Computed single and paired changes in a three-helix minibinder against an ATP-binding protein from Anaerolineae

The surface covered by the binder combines two target helices, one acidic at its far end and the other rich in aromatic residues, with the loop that runs between charged and proline-rich stretches beside them. The target is an ATP-binding protein from Anaerolineae, and the sequence shown may be one domain of it. The binder is an 84-residue minibinder built from three helices. All structures and all binding outcomes described here were computed, and none was measured in an experiment.

Target sequence: MASSKSAIRIPATMEQVRQAVLFVATAAQRMGMGDDGIHQLQIAVEELVTNIVEHGYPPQDTAFAFIDVEVRRDDTQVIVTIADDAPPYNPLDNPEPDPETPLEKREKGGWGVYFVKQYVDAISYTATAGRNQIVMAKYIK
Starting design: SEAERMKRILERILEENRKYDSIDDLREIGYALGYVAVQNGVYERAAIEIIRMAREEGDPEKMKKKIEEVVDLLLEEAERRIRQ

A model of the two together, with the target as the first chain:
Amino acid sequence: MASSKSAIRIPATMEQVRQAVLFVATAAQRMGMGDDGIHQLQIAVEELVTNIVEHGYPPQDTAFAFIDVEVRRDDTQVIVTIADDAPPYNPLDNPEPDPETPLEKREKGGWGVYFVKQYVDAISYTATAGRNQIVMAKYIK
Amino acid sequence: SEAERMKRILERILEENRKYDSIDDLREIGYALGYVAVQNGVYERAAIEIIRMAREEGDPEKMKKKIEEVVDLLLEEAERRIRQ
Repeated sequence: MASSKSAIRIPATMEQVRQAVLFVATAAQRMGMGDDGIHQLQIAVEELVTNIVEHGYPPQDTAFAFIDVEVRRDDTQVIVTIADDAPPYNPLDNPEPDPETPLEKREKGGWGVYFVKQYVDAISYTATAGRNQIVMAKYIK
Repeated sequence: SEAERMKRILERILEENRKYDSIDDLREIGYALGYVAVQNGVYERAAIEIIRMAREEGDPEKMKKKIEEVVDLLLEEAERRIRQ
């Protein structure tokens, strides 16, 4: 009955990524997260949601693709859950780029997962009941 | 040391920023710069800004200017740490 959580469902389109980011930022602010933490969480959410939009769905049918974003707080953490019904894909398995490798020798891309992992305190992926789900936790302090 | 490694990477980033002109290359340079800022825990707002700009900026000249500004800030910090 009583719930300390908020949720939104957005179409899986690039124009809706900003709505997911604003939703999480607003919820985290109400839950007591400081400005720098909110900015870091926004980067993480943007990277994960953009990944779903750009890579999650076959190009021929995105008209019914939706992303669910839930934000809740426990005692000391904000917890963000991002879920979609795209084919199973765990972005956390992507290899991280090496910043010491010169540009000319480096494959492009892959930075987003690194920033996600650095900007949250815990992150996990599950694929159950036909849904991808990523759960992130970030301490409020 | 970690500060000497930081400086070495930043100096290479600055050289790459001068050498490459395509927005795709400059985005990669910007992301690498964001990585350095995040890894070393400095200038959180500048790190956030360069990461976002690497995603969104389509103008190579604006990207080059921003990369240079952030590199200069991080180099100053790396030098400060080396002197300690």

In the starting model, binder helix 1 lay along the target loop around Pro99, Glu100 and Leu103. Helix 2 crossed Leu103, Lys108 and the aromatic group Trp111, Tyr114 and Phe115. Helix 3 faced Asp36, His39, Ile43, Glu46 and Glu47. Each design below changed two binder residues and was compared with the best design so far.

The first design combined Glu44Trp and Ile48Trp, both on binder helix 3. Glu44 had hydrogen-bonded to target Gln40, and Ile48 had packed against His39 and Ile43. With these changes, the binder was predicted to bind the target much less tightly, and neither was kept. Trp44 made no lasting contact with the target. Trp48 still met His39 and Ile43, but the binder's Arg45 lost its salt bridge with Asp36. Two bulky indoles were probably too large for this closely packed stretch.

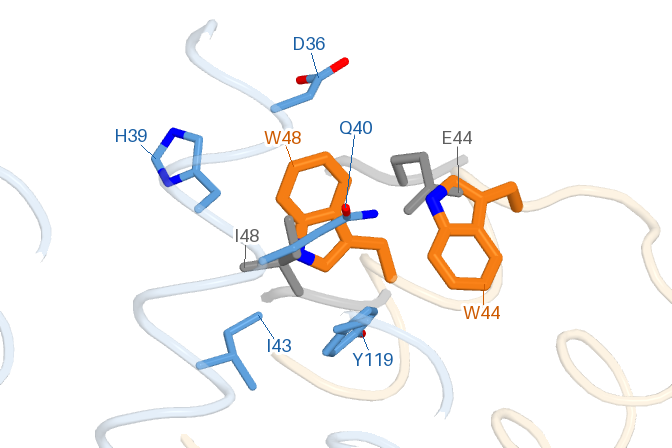
Close-up of Glu44Trp and Ile48Trp, with the old side chains in gray, the new ones in orange and target residues Asp36, His39, Gln40, Ile43 and Tyr119 in blue. In every panel, a dashed line is a polar contact in that particular model; the discussion ignores those that don't recur across predictions.

The next design carried Ala32Gly, in the middle of helix 2, and Ile48Leu on helix 3. Ala32 had packed on target Trp111, and Ile48 on His39 and Ile43. A quick pass on this pair predicted serious harm to binding, so the best design so far stood. Gly32 only grazed Pro99 and Trp111, while Leu48 moved its contacts to Gln40 and Tyr119. Glycine offers no side chain to pack and loosens a helix, which may have contributed.

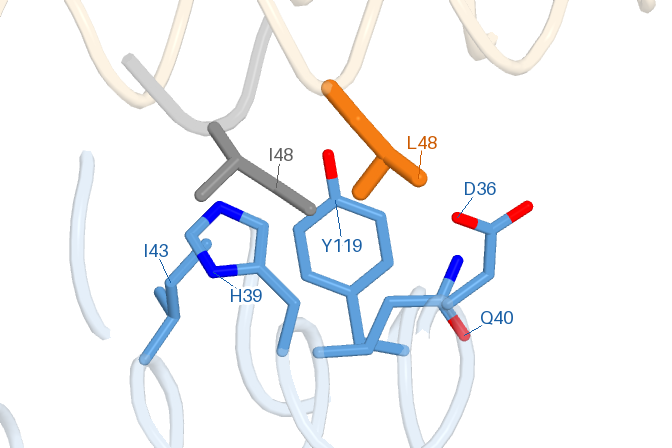
Close-up of Ile48Leu beside target residues Asp36, His39, Gln40, Ile43 and Tyr119.

Glu16Gln on helix 1 was then paired with Arg55His on helix 3. Glu16 had packed on Leu103 and hydrogen-bonded to its backbone. Arg55 had formed salt bridges with the target's Glu46 and Glu47 and a hydrogen bond to Thr50. Of the two, the better predicted binder was the best design so far, by a wide margin, and the pair was dropped. Gln16 touched Pro102, Leu103 and Arg106 only faintly, and His55 kept just its packing on Glu46. The likely cost was the loss of a firm positive charge opposite two acidic residues.

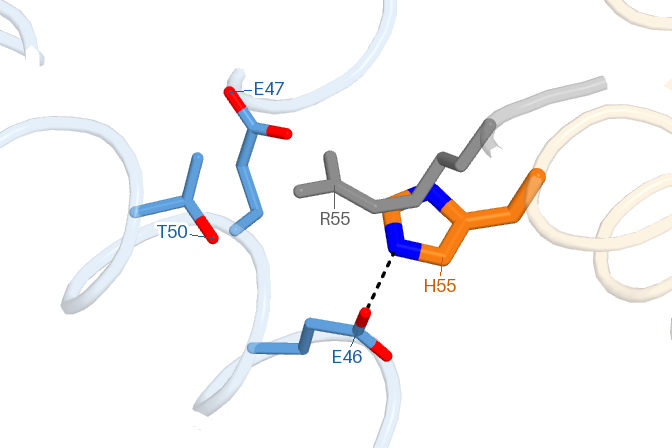
Close-up of Arg55His beside target residues Glu46, Glu47 and Thr50.

Arg5Tyr, near the start of helix 1, came with Glu44Asp on helix 3. Arg5 had packed on target Glu100 and formed a salt bridge with it; Glu44 had hydrogen-bonded to Gln40. Once the changes were made, the binder was predicted to grip the target more loosely than the best design so far, which was retained. Tyr5 still packed on Glu100 and hydrogen-bonded to it, but without the charge pairing. Asp44 came only marginally near target Asp36, another acidic residue. Lost charge pairing at position 5 is a plausible reason.

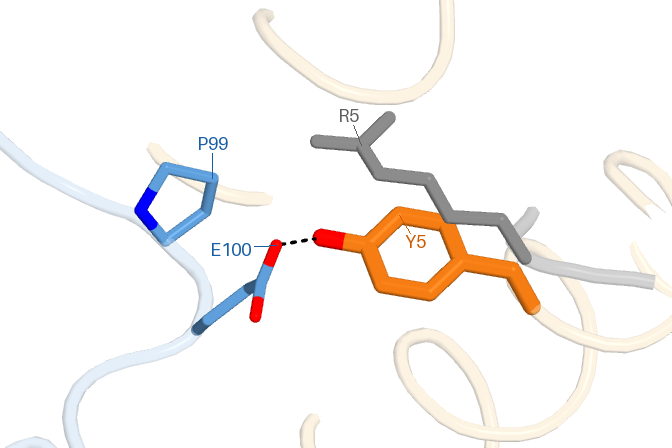
Close-up of Arg5Tyr beside target residues Pro99 and Glu100.

Two helix 2 residues changed next, Tyr31Phe and Gln39Lys. Tyr31 had packed on the target's Trp111 and Phe115, whereas Gln39 had made only slight contact with Tyr114. Given these changes, the variant was expected to surpass the best design so far, and it took that place. Phe31 remained against Trp111, and Lys39 touched Tyr114 as lightly as before. Removing a polar hydroxyl from an aromatic contact may have helped, though the two changes were not separated.

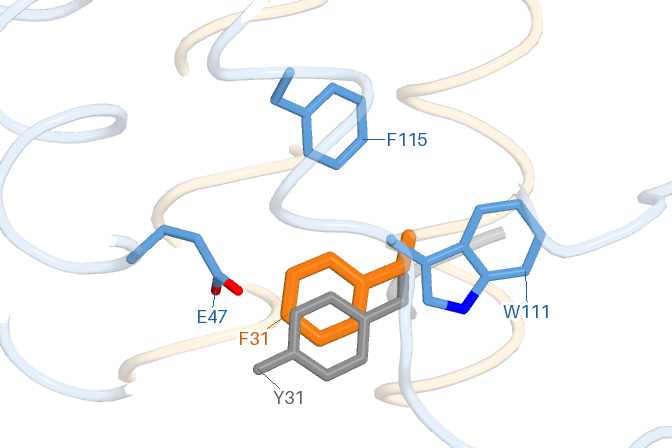
Close-up of Tyr31Phe beside target residues Glu47, Trp111 and Phe115.

Starting from that design, Phe31Arg was combined with Ile48Lys. Phe31 had packed on Trp111, and Ile48 on His39 and Gln40. Incorporating both was predicted to reduce affinity greatly, and both were discarded. Arg31 stayed against Trp111, while Lys48 shifted to Gln42 and Ile43, with a hydrogen bond to Gln42. Elsewhere, the binder's Glu44 lost its bond to Gln40 and Arg45 its salt bridge with Asp36. Placing charge at two largely apolar contact points probably disfavored the arrangement.

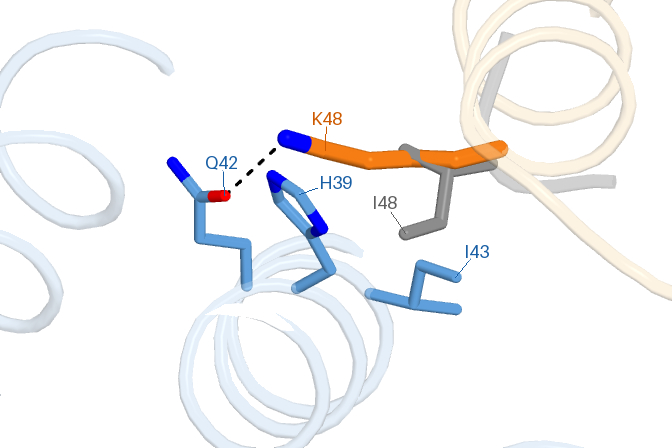
Close-up of Ile48Lys, with the old binder laid onto the new pose, beside target residues His39, Gln42 and Ile43.

Glu28Phe on helix 2 was tried with Arg55Asn on helix 3. Glu28 had packed on Leu103 and Lys108 and hydrogen-bonded to Trp111 and to the backbone of Gly109. Arg55 had packed on Glu46 and paired with Glu47. With these changes, the binder was predicted to bind the target less tightly, so neither was carried forward. Phe28 packed on Lys108 and Trp111 but formed none of the old hydrogen bonds, and Asn55 retained only its packing on Glu46. Two polar or charged partnerships had been replaced by plain packing, a likely loss.

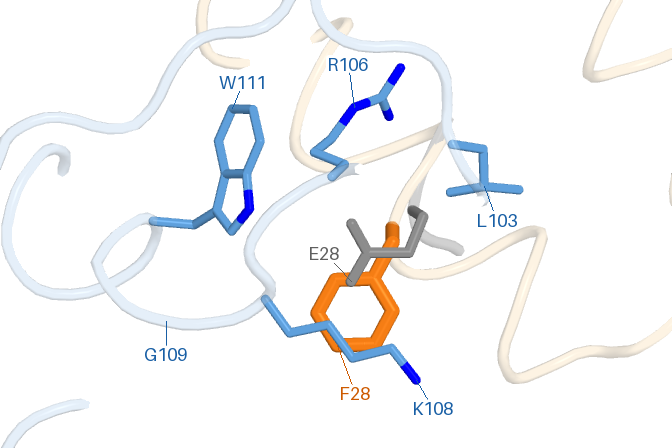
Close-up of Glu28Phe beside target residues Leu103, Arg106, Lys108, Gly109 and Trp111.

On helix 1, Arg5Ser was joined by Glu16Ala. Arg5 had packed on Glu100 and formed a salt bridge with it, and Glu16 had packed on Leu103 and bonded to its backbone, with its negative charge close to target Glu104. A quick pass on the pair predicted that it would hurt binding, and the best design so far was unchanged. Ser5 held a hydrogen bond to Glu100, while Ala16 had no lasting target contact. Binder Arg12 also lost several contacts with the loop. Both new side chains were probably too short to replace what was removed.

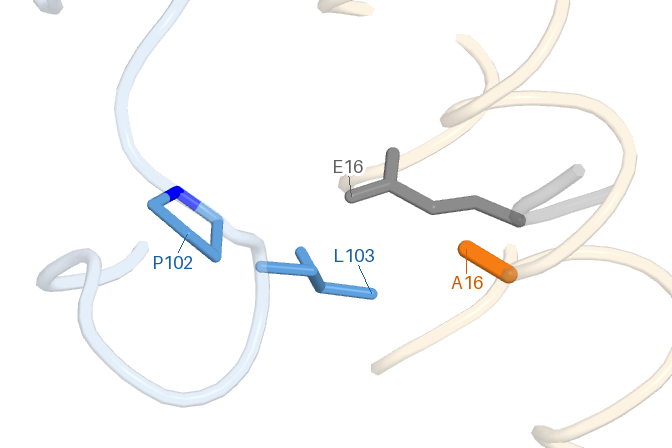
Close-up of Glu16Ala beside target residues Pro102 and Leu103.

Arg12Gln, also on helix 1, accompanied Val42Ala in a binder loop. Arg12 had packed on Glu100 and Pro102 and hydrogen-bonded to the backbone of Pro99 and Glu100, but its positive charge lay near target Arg106. Val42 had touched nothing on the target. Of the two, the better predicted binder was the variant, which became the best design so far. Gln12 kept the bond to the Pro99 backbone, and Ala42 remained clear of the target. Relief of like charge near Arg106 may explain the gain; the contacts show no role for position 42.

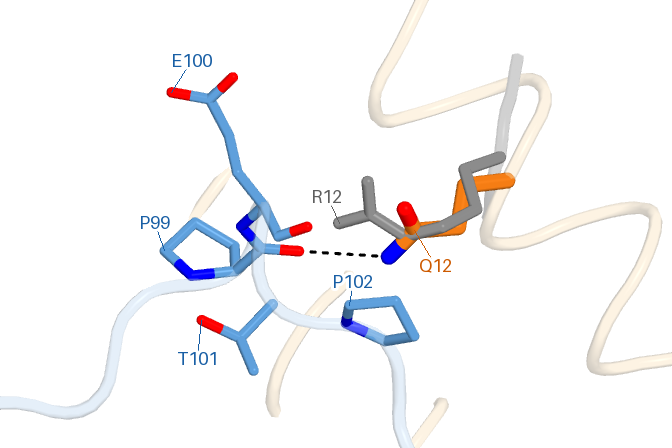
Close-up of Arg12Gln beside target residues Pro99, Glu100, Thr101 and Pro102.

The following design changed Ile29Val on helix 2 and Ile51Glu on helix 3. Ile29 had packed on Leu103, and Ile51 had filled a patch formed by the target's Ile43, Phe115 and Tyr119. Once both were made, the binder was predicted to grip the target far more loosely than the best design so far, which stayed in place. Val29 reached Leu103 only weakly, and Glu51 held on to Phe115 alone. A negative charge was probably poorly suited to this apolar patch.

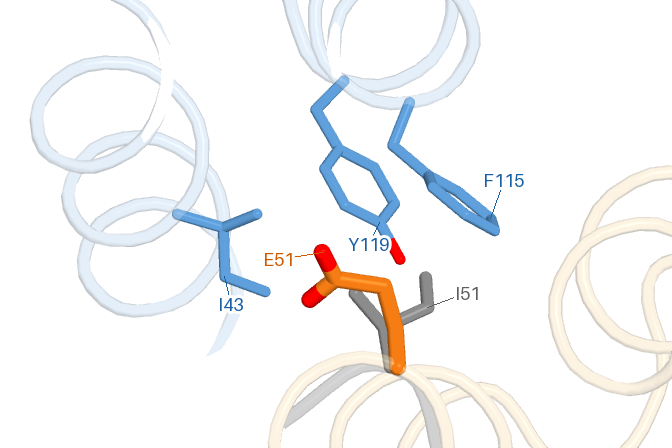
Close-up of Ile51Glu beside target residues Ile43, Phe115 and Tyr119.

Glu28Lys was next paired with Arg45Tyr. By this stage, Glu28 packed on Leu103, Lys108 and Trp111, formed a salt bridge with Arg106, and hydrogen-bonded to Trp111 and the Gly109 backbone. Arg45, on helix 3, paired with target Asp36. Given these changes, the variant was expected to fall short of the best design so far, and it was set aside. Lys28 packed only on Leu103, and Tyr45 had no steady partner. Lysine placed positive charge near the target's Arg106 and Lys108, a probable source of repulsion.

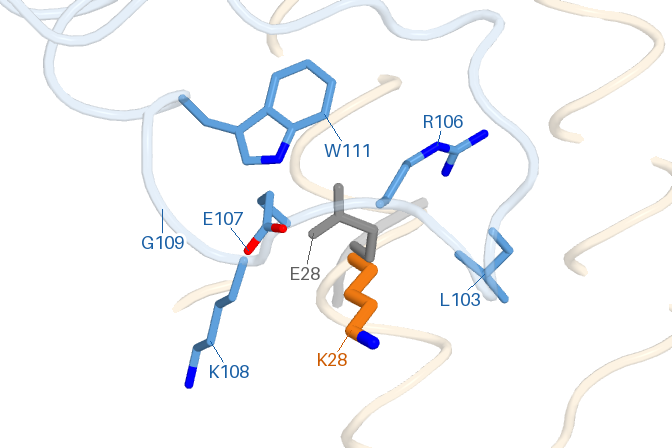
Close-up of Glu28Lys beside target residues Leu103, Arg106, Glu107, Lys108, Gly109 and Trp111.

A smaller change at the same position, Glu28Asp, came with Val38Pro, further along helix 2. Glu28 had the contacts just described, and Val38 had packed on Tyr114, Phe115, Gln118 and Tyr119. Incorporating the pair was predicted to reduce affinity greatly, and the pair was rejected. Asp28 kept Leu103, the Arg106 salt bridge and the Trp111 bond, but lost Lys108 and the Gly109 backbone. Pro38 lost all its steady contacts. Proline generally disrupts a helix, which could account for much of this.

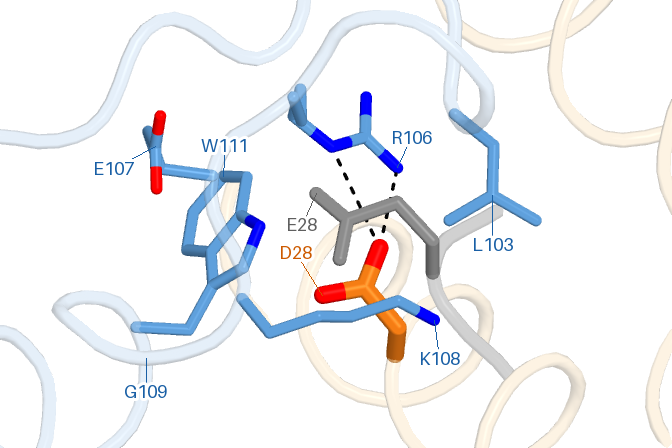
Close-up of Glu28Asp beside target residues Leu103, Arg106, Glu107, Lys108, Gly109 and Trp111.

Phe31Tyr restored the starting residue at position 31, and Arg55Asp was made alongside it. Phe31 had packed on Trp111 and Phe115; Arg55 had packed on Glu46 and formed salt bridges with Glu46 and Glu47. With these changes, the binder was predicted to bind the target much less tightly, so Phe31 and Arg55 were retained. Tyr31 kept both aromatic contacts, while Asp55 had none that lasted. An acidic side chain facing two target glutamates would be expected to repel them.

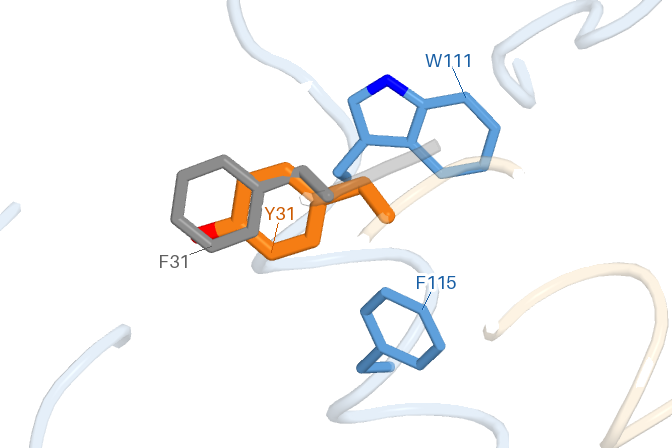
Close-up of Phe31Tyr beside target residues Trp111 and Phe115.

Tyr35Phe on helix 2 was combined with Arg52Gln on helix 3. Tyr35 had packed on Pro99, Trp111 and Tyr114. Arg52 had packed on Ile43 and hydrogen-bonded to His39 and Gln42. A quick pass on these changes predicted a binding-neutral result, and the best design so far was left as it was. Phe35 kept all three packing partners, and Gln52 kept Ile43 but not the hydrogen bonds. The preserved packing may be why little changed, although opposing effects cannot be excluded.

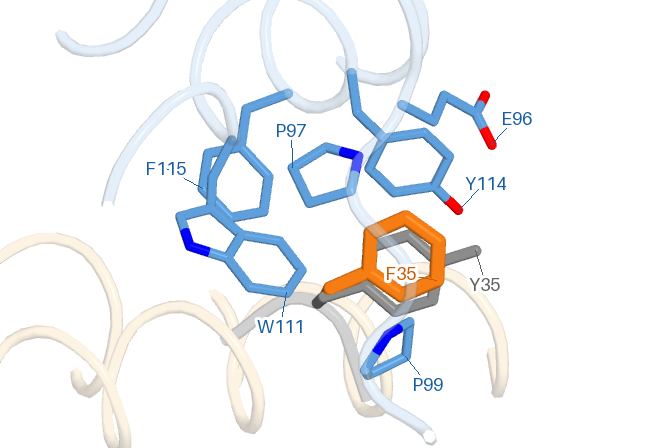
Close-up of Tyr35Phe beside target residues Glu96, Pro97, Pro99, Trp111, Tyr114 and Phe115.

Two helix 3 changes followed, Arg45Lys and Arg52Tyr. Arg45 had formed a salt bridge with Asp36, and Arg52 had the contacts with His39, Gln42 and Ile43 already given. Of the two, the better predicted binder was the best design so far, and it was kept. Lys45 found no steady contact, despite its positive charge. Tyr52 packed on His39 and Ile43 and hydrogen-bonded to Gln42. The missing salt bridge at position 45 is the clearest visible loss, but the pair was not separated.

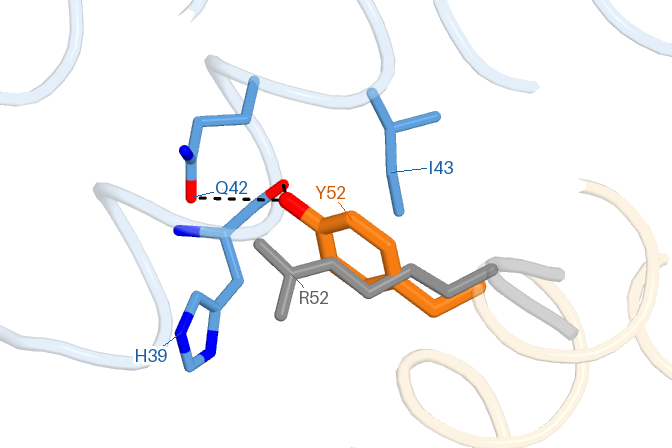
Close-up of Arg52Tyr beside target residues His39, Gln42 and Ile43.

Tyr20Met, in the loop after helix 1, was tested with Ile51Phe on helix 3. Tyr20 had packed on Leu103 and hydrogen-bonded to Glu104, and Ile51 had packed on Ile43, Phe115 and Tyr119. Once these were made, the binder was predicted to grip the target far more loosely than the best design so far, and neither was adopted. Met20 packed on Leu103 and Glu104 without the hydrogen bond. Phe51 touched Ile43, Trp111, Gly112 and Phe115 but lost Tyr119. The larger ring probably fitted the patch poorly.

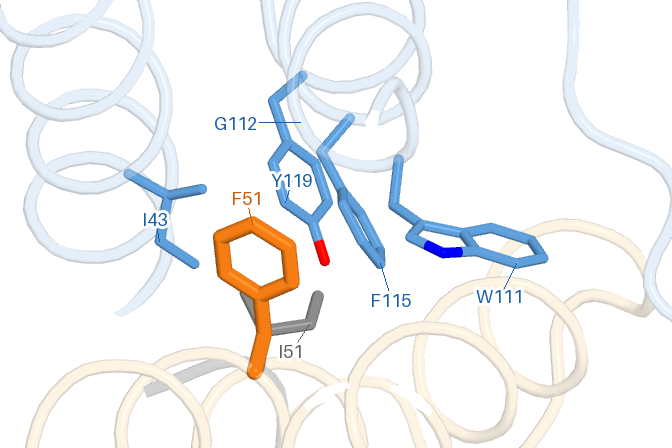
Close-up of Ile51Phe beside target residues Ile43, Trp111, Gly112, Phe115 and Tyr119.

Ile51Phe was made again, this time with Arg45Lys. The old residues were the same Ile51, on Ile43, Phe115 and Tyr119, and Arg45, paired with Asp36. Given the two changes, the variant was expected to fall well short of the best design so far, which again stood. Phe51 now packed on Phe115 alone, and Lys45 met Asp36 only lightly. Excess size at position 51 remains a reasonable explanation.

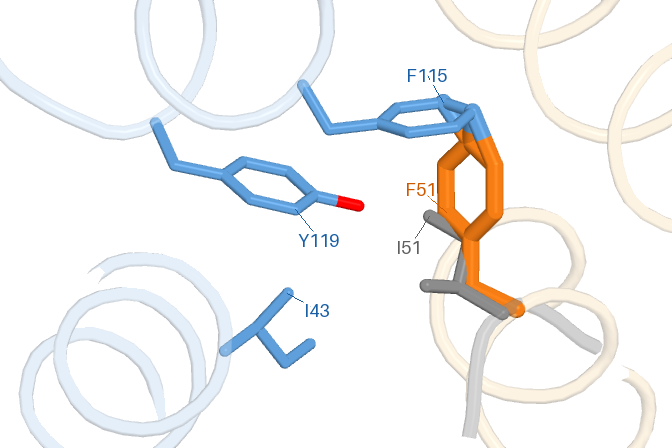
Close-up of Ile51Phe, made together with Arg45Lys, beside target residues Ile43, Phe115 and Tyr119.

Arg52Phe and Glu56His were then made together on helix 3. Arg52 had packed on Ile43 and hydrogen-bonded to His39 and Gln42, while Glu56 had sat with its negative charge near target Glu46. Incorporating both was predicted to boost affinity, and the variant became the best design so far. His56 hydrogen-bonded to Glu46, although Arg55 lost its salt bridge with that residue. Removing the like charge at position 56 may have helped. Phe52 made no steady contact, so the contacts do not explain what it contributed.

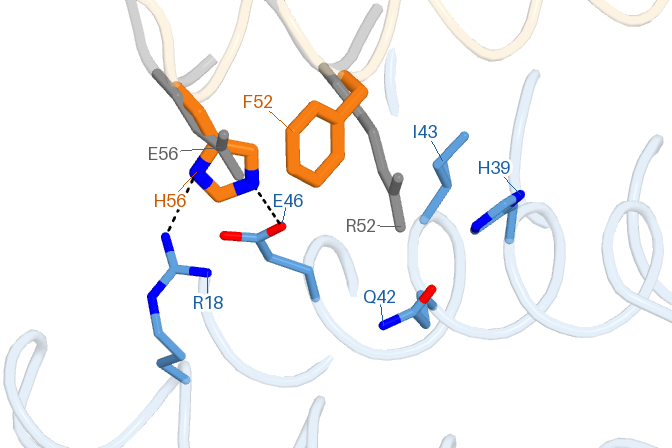
Close-up of Arg52Phe and Glu56His beside target residues Arg18, His39, Gln42, Ile43 and Glu46.

The last design placed two aromatic residues on helix 2, Glu28Tyr and Ala32Phe. Glu28 had packed on Leu103 and Lys108 and hydrogen-bonded to Trp111 and the Gly109 backbone; Ala32 had packed on Trp111. With these changes, the binder was predicted to bind the target much less tightly, and they were not kept. Tyr28 packed only on Lys108, and Phe32 spread over Pro99, Arg106 and Trp111. Binder Arg5 and Arg8 lost their salt bridges with Asp98 and Glu100, respectively. The bulk added at position 32 may have disturbed the neighboring contacts.

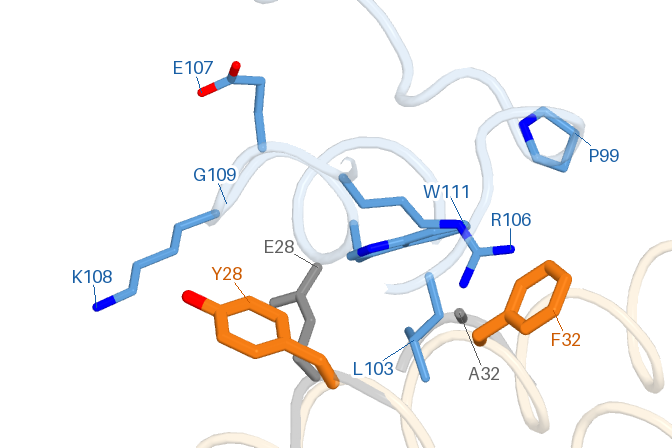
Close-up of Glu28Tyr and Ala32Phe beside target residues Pro99, Leu103, Arg106, Glu107, Lys108, Gly109 and Trp111.

The best design overall was therefore the one carrying Tyr31Phe, Gln39Lys, Arg12Gln, Val42Ala, Arg52Phe and Glu56His. It was predicted to bind far better than the starting design.

Final design: SEAERMKRILEQILEENRKYDSIDDLREIGFALGYVAVKNGAYERAAIEIIFMARHEGDPEKMKKKIEEVVDLLLEEAERRIRQ

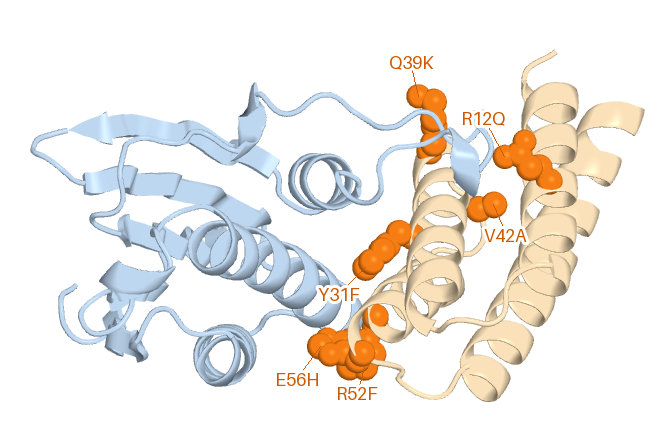
The whole final complex, with the target in pale blue, the binder in pale orange and the side chains that differ from the start as orange spheres.

Taken together, the predictions favored a binder that matches this target's charges at the edges and packs closely on its apolar center. On helix 3, they favored arginine at position 55, facing target Glu46 and Glu47: histidine, asparagine and aspartate all appeared in weaker designs. Arginine at position 45, opposite Asp36, was likewise favored over lysine and tyrosine. Near the loop, arginine at position 5 suited the acidic Asp98 and Glu100, and glutamate at position 16 suited the Leu103 backbone. Glutamate at position 28 served the region around Lys108, Gly109 and Trp111 better than phenylalanine, lysine, aspartate or tyrosine. Since these changes were made in pairs, each preference is a trend, not an isolated effect.

In the center, the predictions favored isoleucine at positions 48 and 51 and a small alanine at position 32. Larger or charged replacements at 48 and 51, and both glycine and phenylalanine at 32, all came in designs predicted to be much weaker. Phenylalanine at position 31 suited Trp111 and Phe115, and position 35 seemed to tolerate either tyrosine or phenylalanine. The patterns to avoid were negative charge near Glu46 and Glu47, positive charge near Arg106 and Lys108, proline within helix 2, and added bulk where the helices already lie close to the target. Positions 12, 52 and 56 accepted change in the improved designs, but how much each contributed remains unresolved.